Designing a nanobody against an I42 family protease inhibitor

How does a binder grip a surface where arginines lie among prolines, alanines and aromatic rings? It must cover nonpolar groups without stranding charges or backbone hydrogen-bonding groups. This is the problem posed by our target, a protease inhibitor I42 family protein from Gammaproteobacteria. All structures and outcomes here are computed predictions, not laboratory measurements.

Target sequence: MSSRQMPFWVLQACLVTVAACAAKKPLPPAPEPMVVSADRSGADLALVPGQELVIRLPGNPTTGYRWSSFGPTEAVLIATRPAAYERDAGTSRRVGAGGFEIWRFVATRAGTAELRFEYRRPWETGVAPIQVVRYTVSVR

Starting nanobody: EVQLQASGGGLVQAGGSLRLSCAASRSISKVFEAGWYRQAPGKQRELVASIFSNGQTLYPDSVKGRFAISRDNAENTVYLQMNSLKPEDTAVYYCNTQTFSGRNFWGQGTQVTVSS

Predicted starting complex, target first:
Amino acid sequence: MSSRQMPFWVLQACLVTVAACAAKKPLPPAPEPMVVSADRSGADLALVPGQELVIRLPGNPTTGYRWSSFGPTEAVLIATRPAAYERDAGTSRRVGAGGFEIWRFVATRAGTAELRFEYRRPWETGVAPIQVVRYTVSVR
Amino acid sequence: EVQLQASGGGLVQAGGSLRLSCAASRSISKVFEAGWYRQAPGKQRELVASIFSNGQTLYPDSVKGRFAISRDNAENTVYLQMNSLKPEDTAVYYCNTQTFSGRNFWGQGTQVTVSS
């Protein structure tokens, strides 16, 4: 009666398979967008790379007033979508009811950038804006 | 830089119609807003019509239902159809585009005169 031993290379194949099956770490979840409004003017905003910044600026374009952007001062923020105007839901059918200009950016790399927005009638050169909103954005 | 050229103004009797055109030197699909403004002698310039990049339109009450703004991105042109014209509509009409950074570009004015 012959007994057959299992070949030694079968055990080594299992060890190699276990090492090759080492799991990759799961990707972290995407950062939530940071949403700020004009009442946060002067704030220091802390973002991480890949994080979206959404700025909601109150406005009424039927008055002729518009927001203008000055910045970002550094390429650490890039505009991701065209700015949009959204009417207030409760007054959407009335001319002059107002709403928000929505400005969207994404943080691309570490650094600091400044954003400045001015609310003015664009044909009035030499006239001070009626509202100024500023942010300092730090990306880590 | 965007250069705008407005045309189509003229003399028309009350109740008549005109169509204004604003040709852009660059694609208008990349602007946030295109619009028409007017300025009568001794008055401030006022909004007449706006069209946003998402197709939304806005009009003041004084022209709502009578004027219609549209755009043709393939022709880089913004239009203002003006119907049921009144003597109060007499003004120089200016077209404008605003970029997504908030920069504004203005066309030369075109005179619209509505006789009674």

Numbering is sequential along each chain, not by antibody convention. Initially, binder Glu33 in CDR1 forms a salt bridge with target Arg66, CDR2 lies against target Tyr85, and CDR3 reaches target Trp67 to Ser69 and Pro82. The nanobody framework covers target Trp123. Each mutant is compared with the parent sequence, meaning the best design so far. Substitutions are always in the binder.

The first mutant changes serine 53 to glutamate, threonine 57 to asparagine and phenylalanine 100 to valine. Predicted binding is essentially unchanged, so the parent stays. Glu53 meets target Pro82 more fully than serine does, and Val100 keeps that proline while adding target Arg81. Position 57 has no lasting contact either way. Added contact need not bring a net benefit.

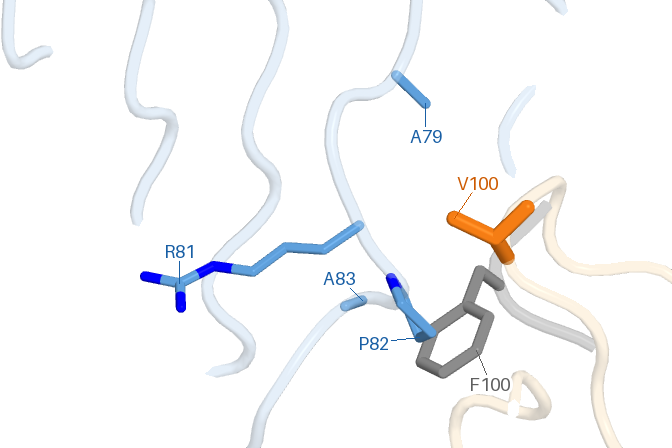
Phenylalanine 100 to valine beside target Arg81 and Pro82, with the old side chain gray, the new one orange and the target blue. The close-ups each come from a single predicted structure, whose polar contacts are dashed; only those that persist from model to model count as bonds in the text.

Changing glutamine 56 to asparagine and tyrosine 59 to arginine is predicted to weaken binding. In the parent, Gln56 only grazes target Tyr85 and Tyr59 has no stable target partner, yet the mutant cannot be placed reliably. The contacts do not explain this.

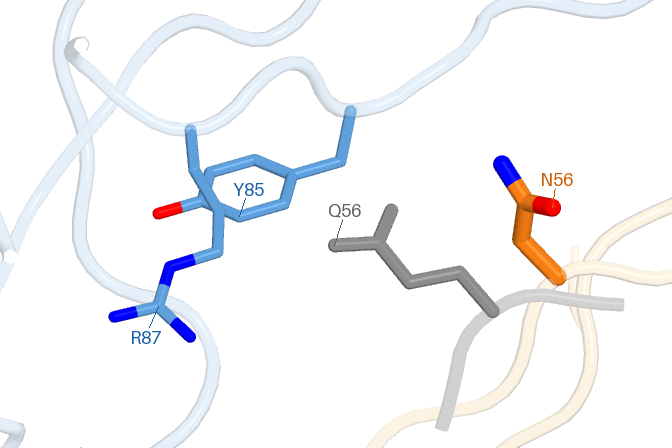
Glutamine 56 to asparagine, near target Tyr85 and Arg87.

The mutant combining phenylalanine 52 to isoleucine with tyrosine 59 to histidine underperforms in silico. Phe52, in CDR2, rests against target Tyr85, whereas the mutant's binding geometry is uncertain. A branched side chain may replace a flat ring poorly, although His59 could also be responsible.

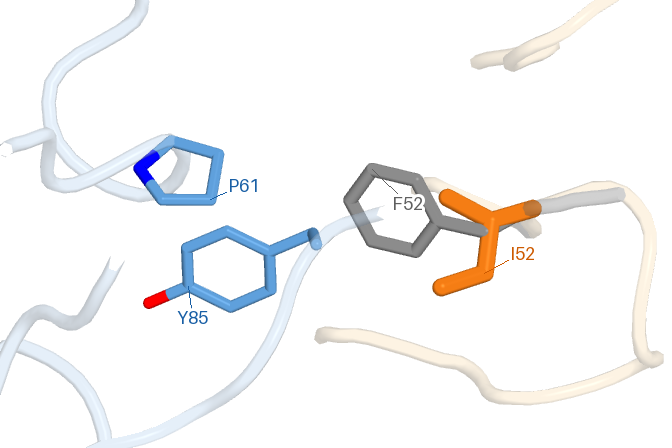
Phenylalanine 52 to isoleucine, overlaid on the parent's pose beside target Pro61 and Tyr85.

Next come glutamate 33 to methionine and phenylalanine 100 to leucine. The predicted gain is large, and this mutant becomes the parent sequence. Met33 lies against target Arg66 in place of the salt bridge, and binder Ser50 loses its hydrogen bond to that arginine. Leu100 covers target Arg81 as well as Pro82. CDR2 also engages more closely: Ser53 hydrogen-bonds to the backbone of target Ala83, while Asn54 bonds to that of target Tyr85 and touches Ala84.

Arginine offers methylene groups and a flat face as well as a charge, so methionine may suit it while avoiding the cost of stripping water from a carboxylate. Neither substitution, however, can be credited alone.

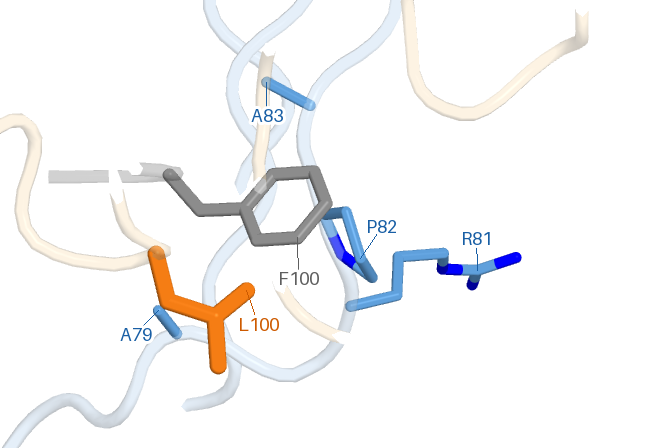
Phenylalanine 100 to leucine, with target Ala79, Arg81, Pro82 and Ala83.

With methionine 33 to leucine, asparagine 54 to tyrosine and glycine 102 to leucine, the modelled interface deteriorates sharply. No dependable arrangement emerges. The substitutions put at risk Met33's contact with target Arg66 and Asn54's bond to the target backbone, and add bulk where Gly102 skims target Ser68, Ser69 and Trp103. Any of these could be the cause.

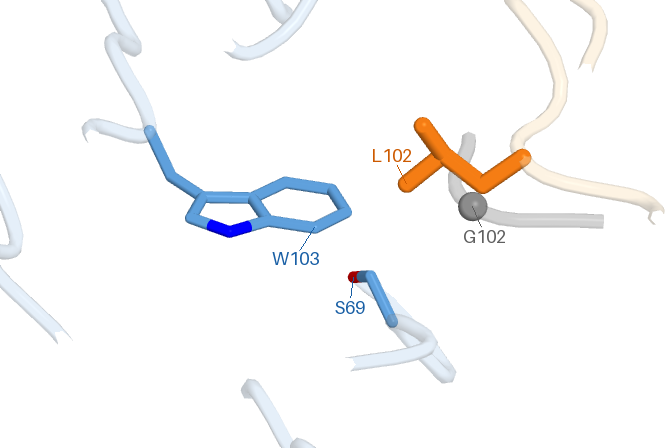
Glycine 102 to leucine, beside target Ser69 and Trp103.

Changing phenylalanine 32 to isoleucine, glutamine 56 to isoleucine and serine 101 to asparagine is predicted to boost binding, and all three are carried forward. In CDR1, Phe32 lies against target Ala83, Ala84 and Glu101; Ile32 instead meets target Pro82, Ala83 and Trp103, a more uniformly nonpolar patch. Binder positions 56 and 101 remain at the fringe. Ile32 is thus the likeliest contributor, though it is not tested alone.

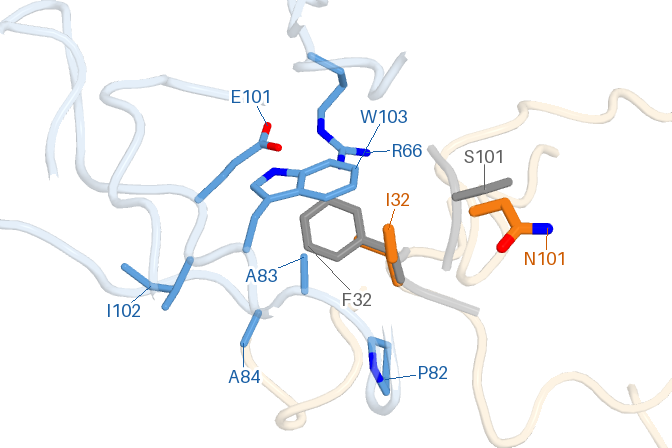
Phenylalanine 32 to isoleucine and serine 101 to asparagine, with target residues including Pro82, Ala83 and Trp103.

Isoleucine 32 to leucine, paired with asparagine 54 to tyrosine, gives a large predicted loss and no trustworthy placement. Leucine branches differently and may fit the patch at target Trp103 poorly. However, Tyr54 also appears in an earlier steep loss, which casts suspicion on replacing the small, hydrogen-bonding amide of Asn54 with a bulky ring.

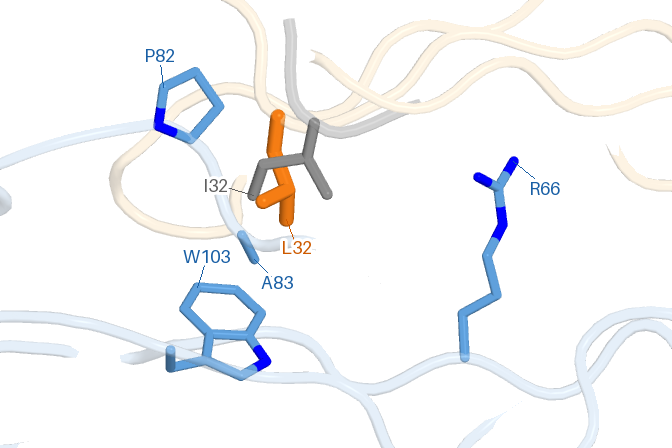
Isoleucine 32 to leucine, among target Arg66, Pro82, Ala83 and Trp103.

Another mutant combines asparagine 54 to aspartate, leucine 58 to phenylalanine and leucine 100 to alanine. It is predicted to diminish binding greatly. Asp54 still touches target Ala84 but loses the bond to the Tyr85 backbone, plausibly because a carboxylate cannot donate a hydrogen bond. Ala100 gives up leucine's hold on target Ala79, Arg81 and Pro82. Phe58 keeps target Pro61 and Tyr85 and adds Thr62, so the contacts point mainly to positions 54 and 100.

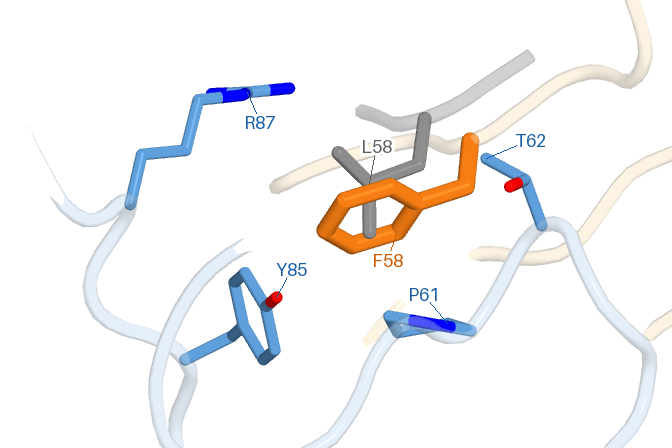
Leucine 58 to phenylalanine, with target Pro61, Thr62, Tyr85 and Arg87.

Within CDR2, phenylalanine 52 to methionine, threonine 57 to glutamate and leucine 58 to phenylalanine together underperform badly in silico. In the parent, Phe52 touches target Pro61, Arg66 and Tyr85, Leu58 shares the proline and tyrosine, and the backbone of Thr57 bonds to target Arg87. The mutant has no well-defined binding mode, perhaps because this cluster is disrupted.

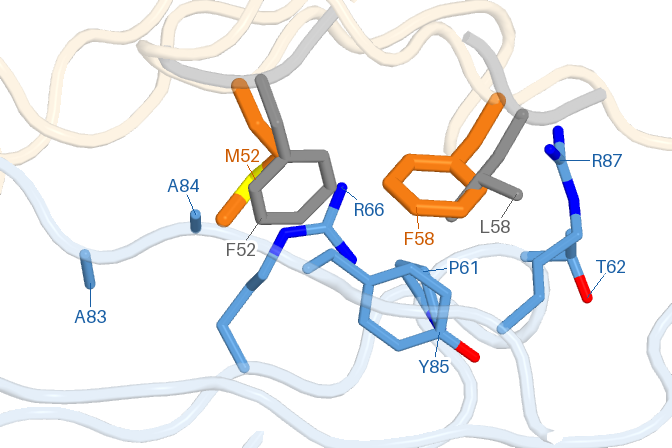
Phenylalanine 52 to methionine and leucine 58 to phenylalanine, around target Pro61, Arg66 and Tyr85.

Phenylalanine 52 to leucine, on its own, is predicted to weaken binding severely. The seat against target Pro61, Arg66 and Tyr85 gives way to an uncertain placement, and here the responsible substitution is unambiguous. Hydrophobicity alone seems insufficient. Aromatic rings associate well with proline, arginine and other rings, and leucine lacks that broad, flat face.

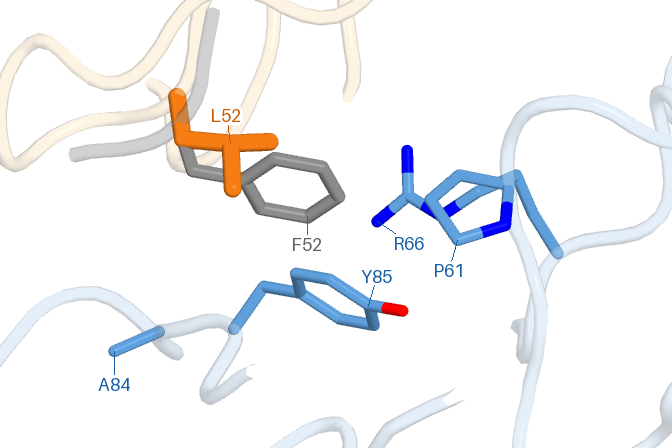
Phenylalanine 52 to leucine, with target Pro61, Arg66, Ala84 and Tyr85.

Leucine 100 to methionine, also on its own, outperforms the parent in silico and is kept. Met100 preserves leucine's contacts with target Ala79, Arg81 and Pro82 and adds Thr80. Its longer, unbranched side chain probably follows this target loop more closely than a forked one can.

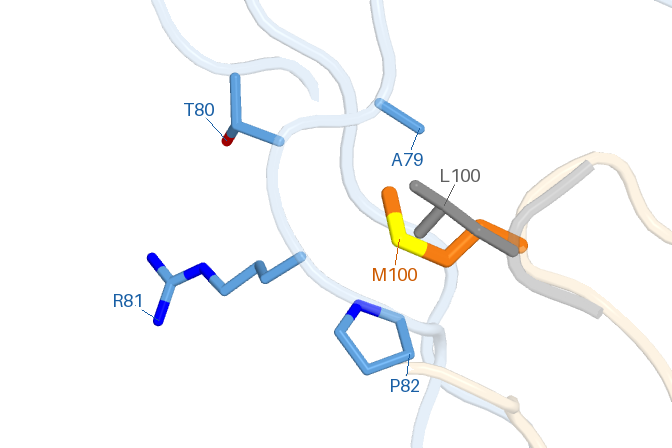
Leucine 100 to methionine, along target Ala79, Thr80, Arg81 and Pro82.

Changing tyrosine 59 to threonine and glycine 102 to leucine brings a large predicted loss. Position 59 only brushes target Thr62 before and after. Leu102 now presses against target Ser69 and Trp103, but binder Asn104 loses contact with target Pro122. Both mutants containing Leu102 fare very poorly, suggesting that bulk here displaces CDR3, although neither isolates it.

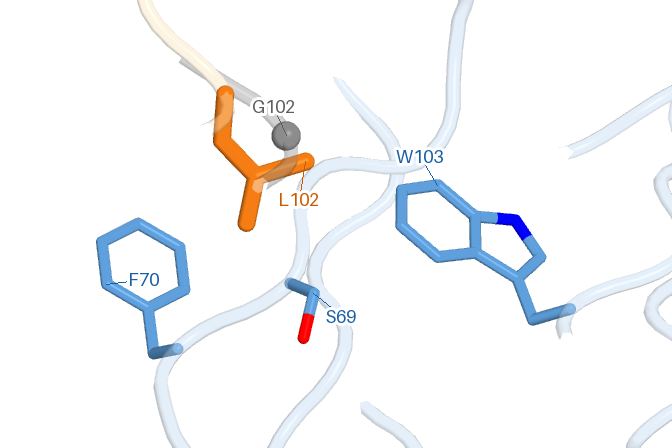
Glycine 102 to leucine, with target Ser69, Phe70 and Trp103.

Serine 53 to glycine is predicted to diminish binding. Serine touches target Pro82 and hydrogen-bonds to the Ala83 backbone, while glycine makes no persistent contact. Losing these interactions is the likely cost, and glycine may also loosen CDR2.

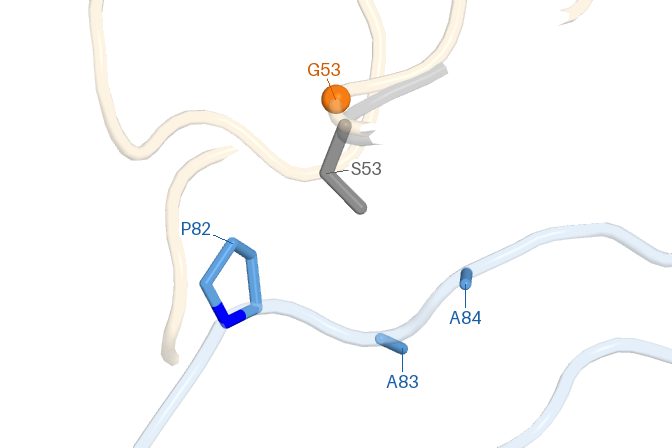
Serine 53 to glycine, beside target Pro82, Ala83 and Ala84.

With phenylalanine 52 to valine and isoleucine 56 to leucine, the modelled interface deteriorates greatly. Val52 touches target Ala84 and Tyr85 but no longer reaches Pro61 or Arg66, while Leu56 settles closer against target Tyr85 and Arg87. The surroundings rearrange: target Arg66 bonds to binder Asn96 and Asn104 instead of Gln98, and target Pro61 trades binder Leu47 for Met33. These new contacts apparently cannot make up for the missing ring.

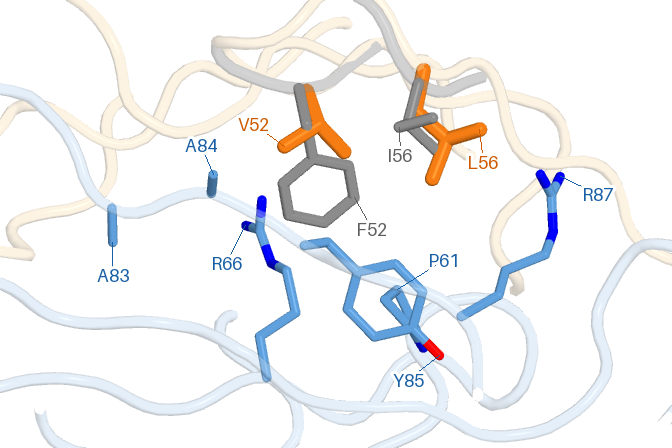
Phenylalanine 52 to valine and isoleucine 56 to leucine, near target Pro61, Arg66, Tyr85 and Arg87.

Serine 53 to isoleucine underperforms in silico. Ile53 lies against target Pro82 and Ala84 but lacks the bond to the Ala83 backbone. Together with the glycine result, this suggests that the hydroxyl matters more than bulk. Glutamate is tolerated here in the first mutant, but in a background that lacks this bond to begin with.

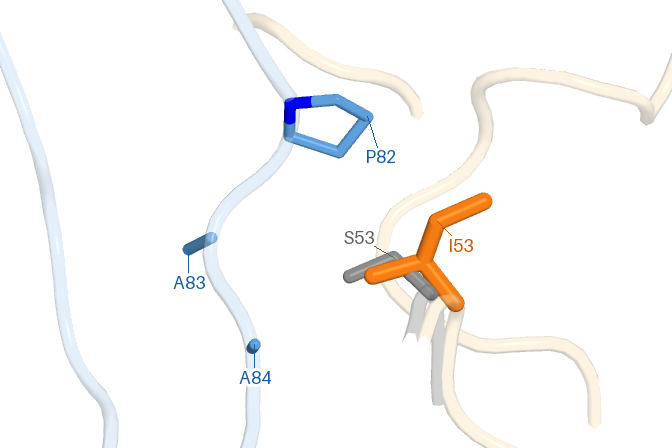
Serine 53 to isoleucine, beside target Pro82, Ala83 and Ala84.

The best design overall carries Ile32, Met33, Ile56, Met100 and Asn101. It far outperforms the starting nanobody in silico, and its interface is predicted with confidence.

Final sequence: EVQLQASGGGLVQAGGSLRLSCAASRSISKVIMAGWYRQAPGKQRELVASIFSNGITLYPDSVKGRFAISRDNAENTVYLQMNSLKPEDTAVYYCNTQTMNGRNFWGQGTQVTVSS

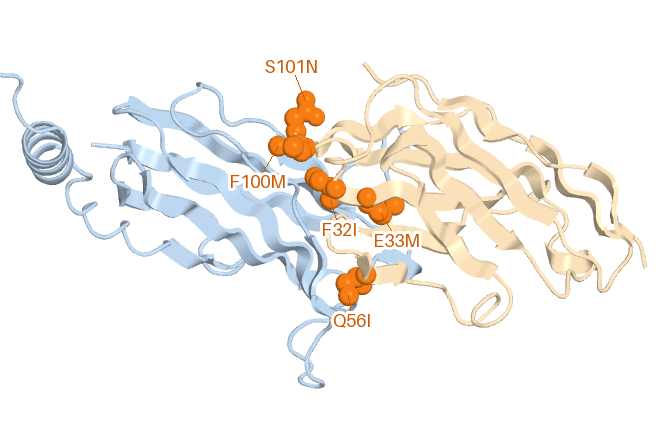
The final complex, with the target pale blue, the binder pale orange and side chains that differ from the start as orange spheres.

For this target, the predictions favor shaped nonpolar surfaces joined by hydrogen bonds to its backbone. Binder position 52 prefers phenylalanine against target Pro61, Arg66 and Tyr85, and position 100 prefers flexible methionine along the target loop from Ala79 to Pro82. Ile32 by target Trp103 and Met33 on target Arg66 belong to favored combinations, though their separate contributions are unknown. Binder Ser53, Asn54 and Gln98 supply neutral polar groups for the target backbone. Framework Tyr37, Arg45 and Trp106 cover target Trp123, but no mutant tests them.

The predictions disfavor removing the ring at binder position 52 or the hydroxyl at 53. Less certainly, because these substitutions come in groups, they also disfavor replacing Asn54 or Tyr59, shrinking position 100 to alanine, and putting a bulky side chain in place of Gly102.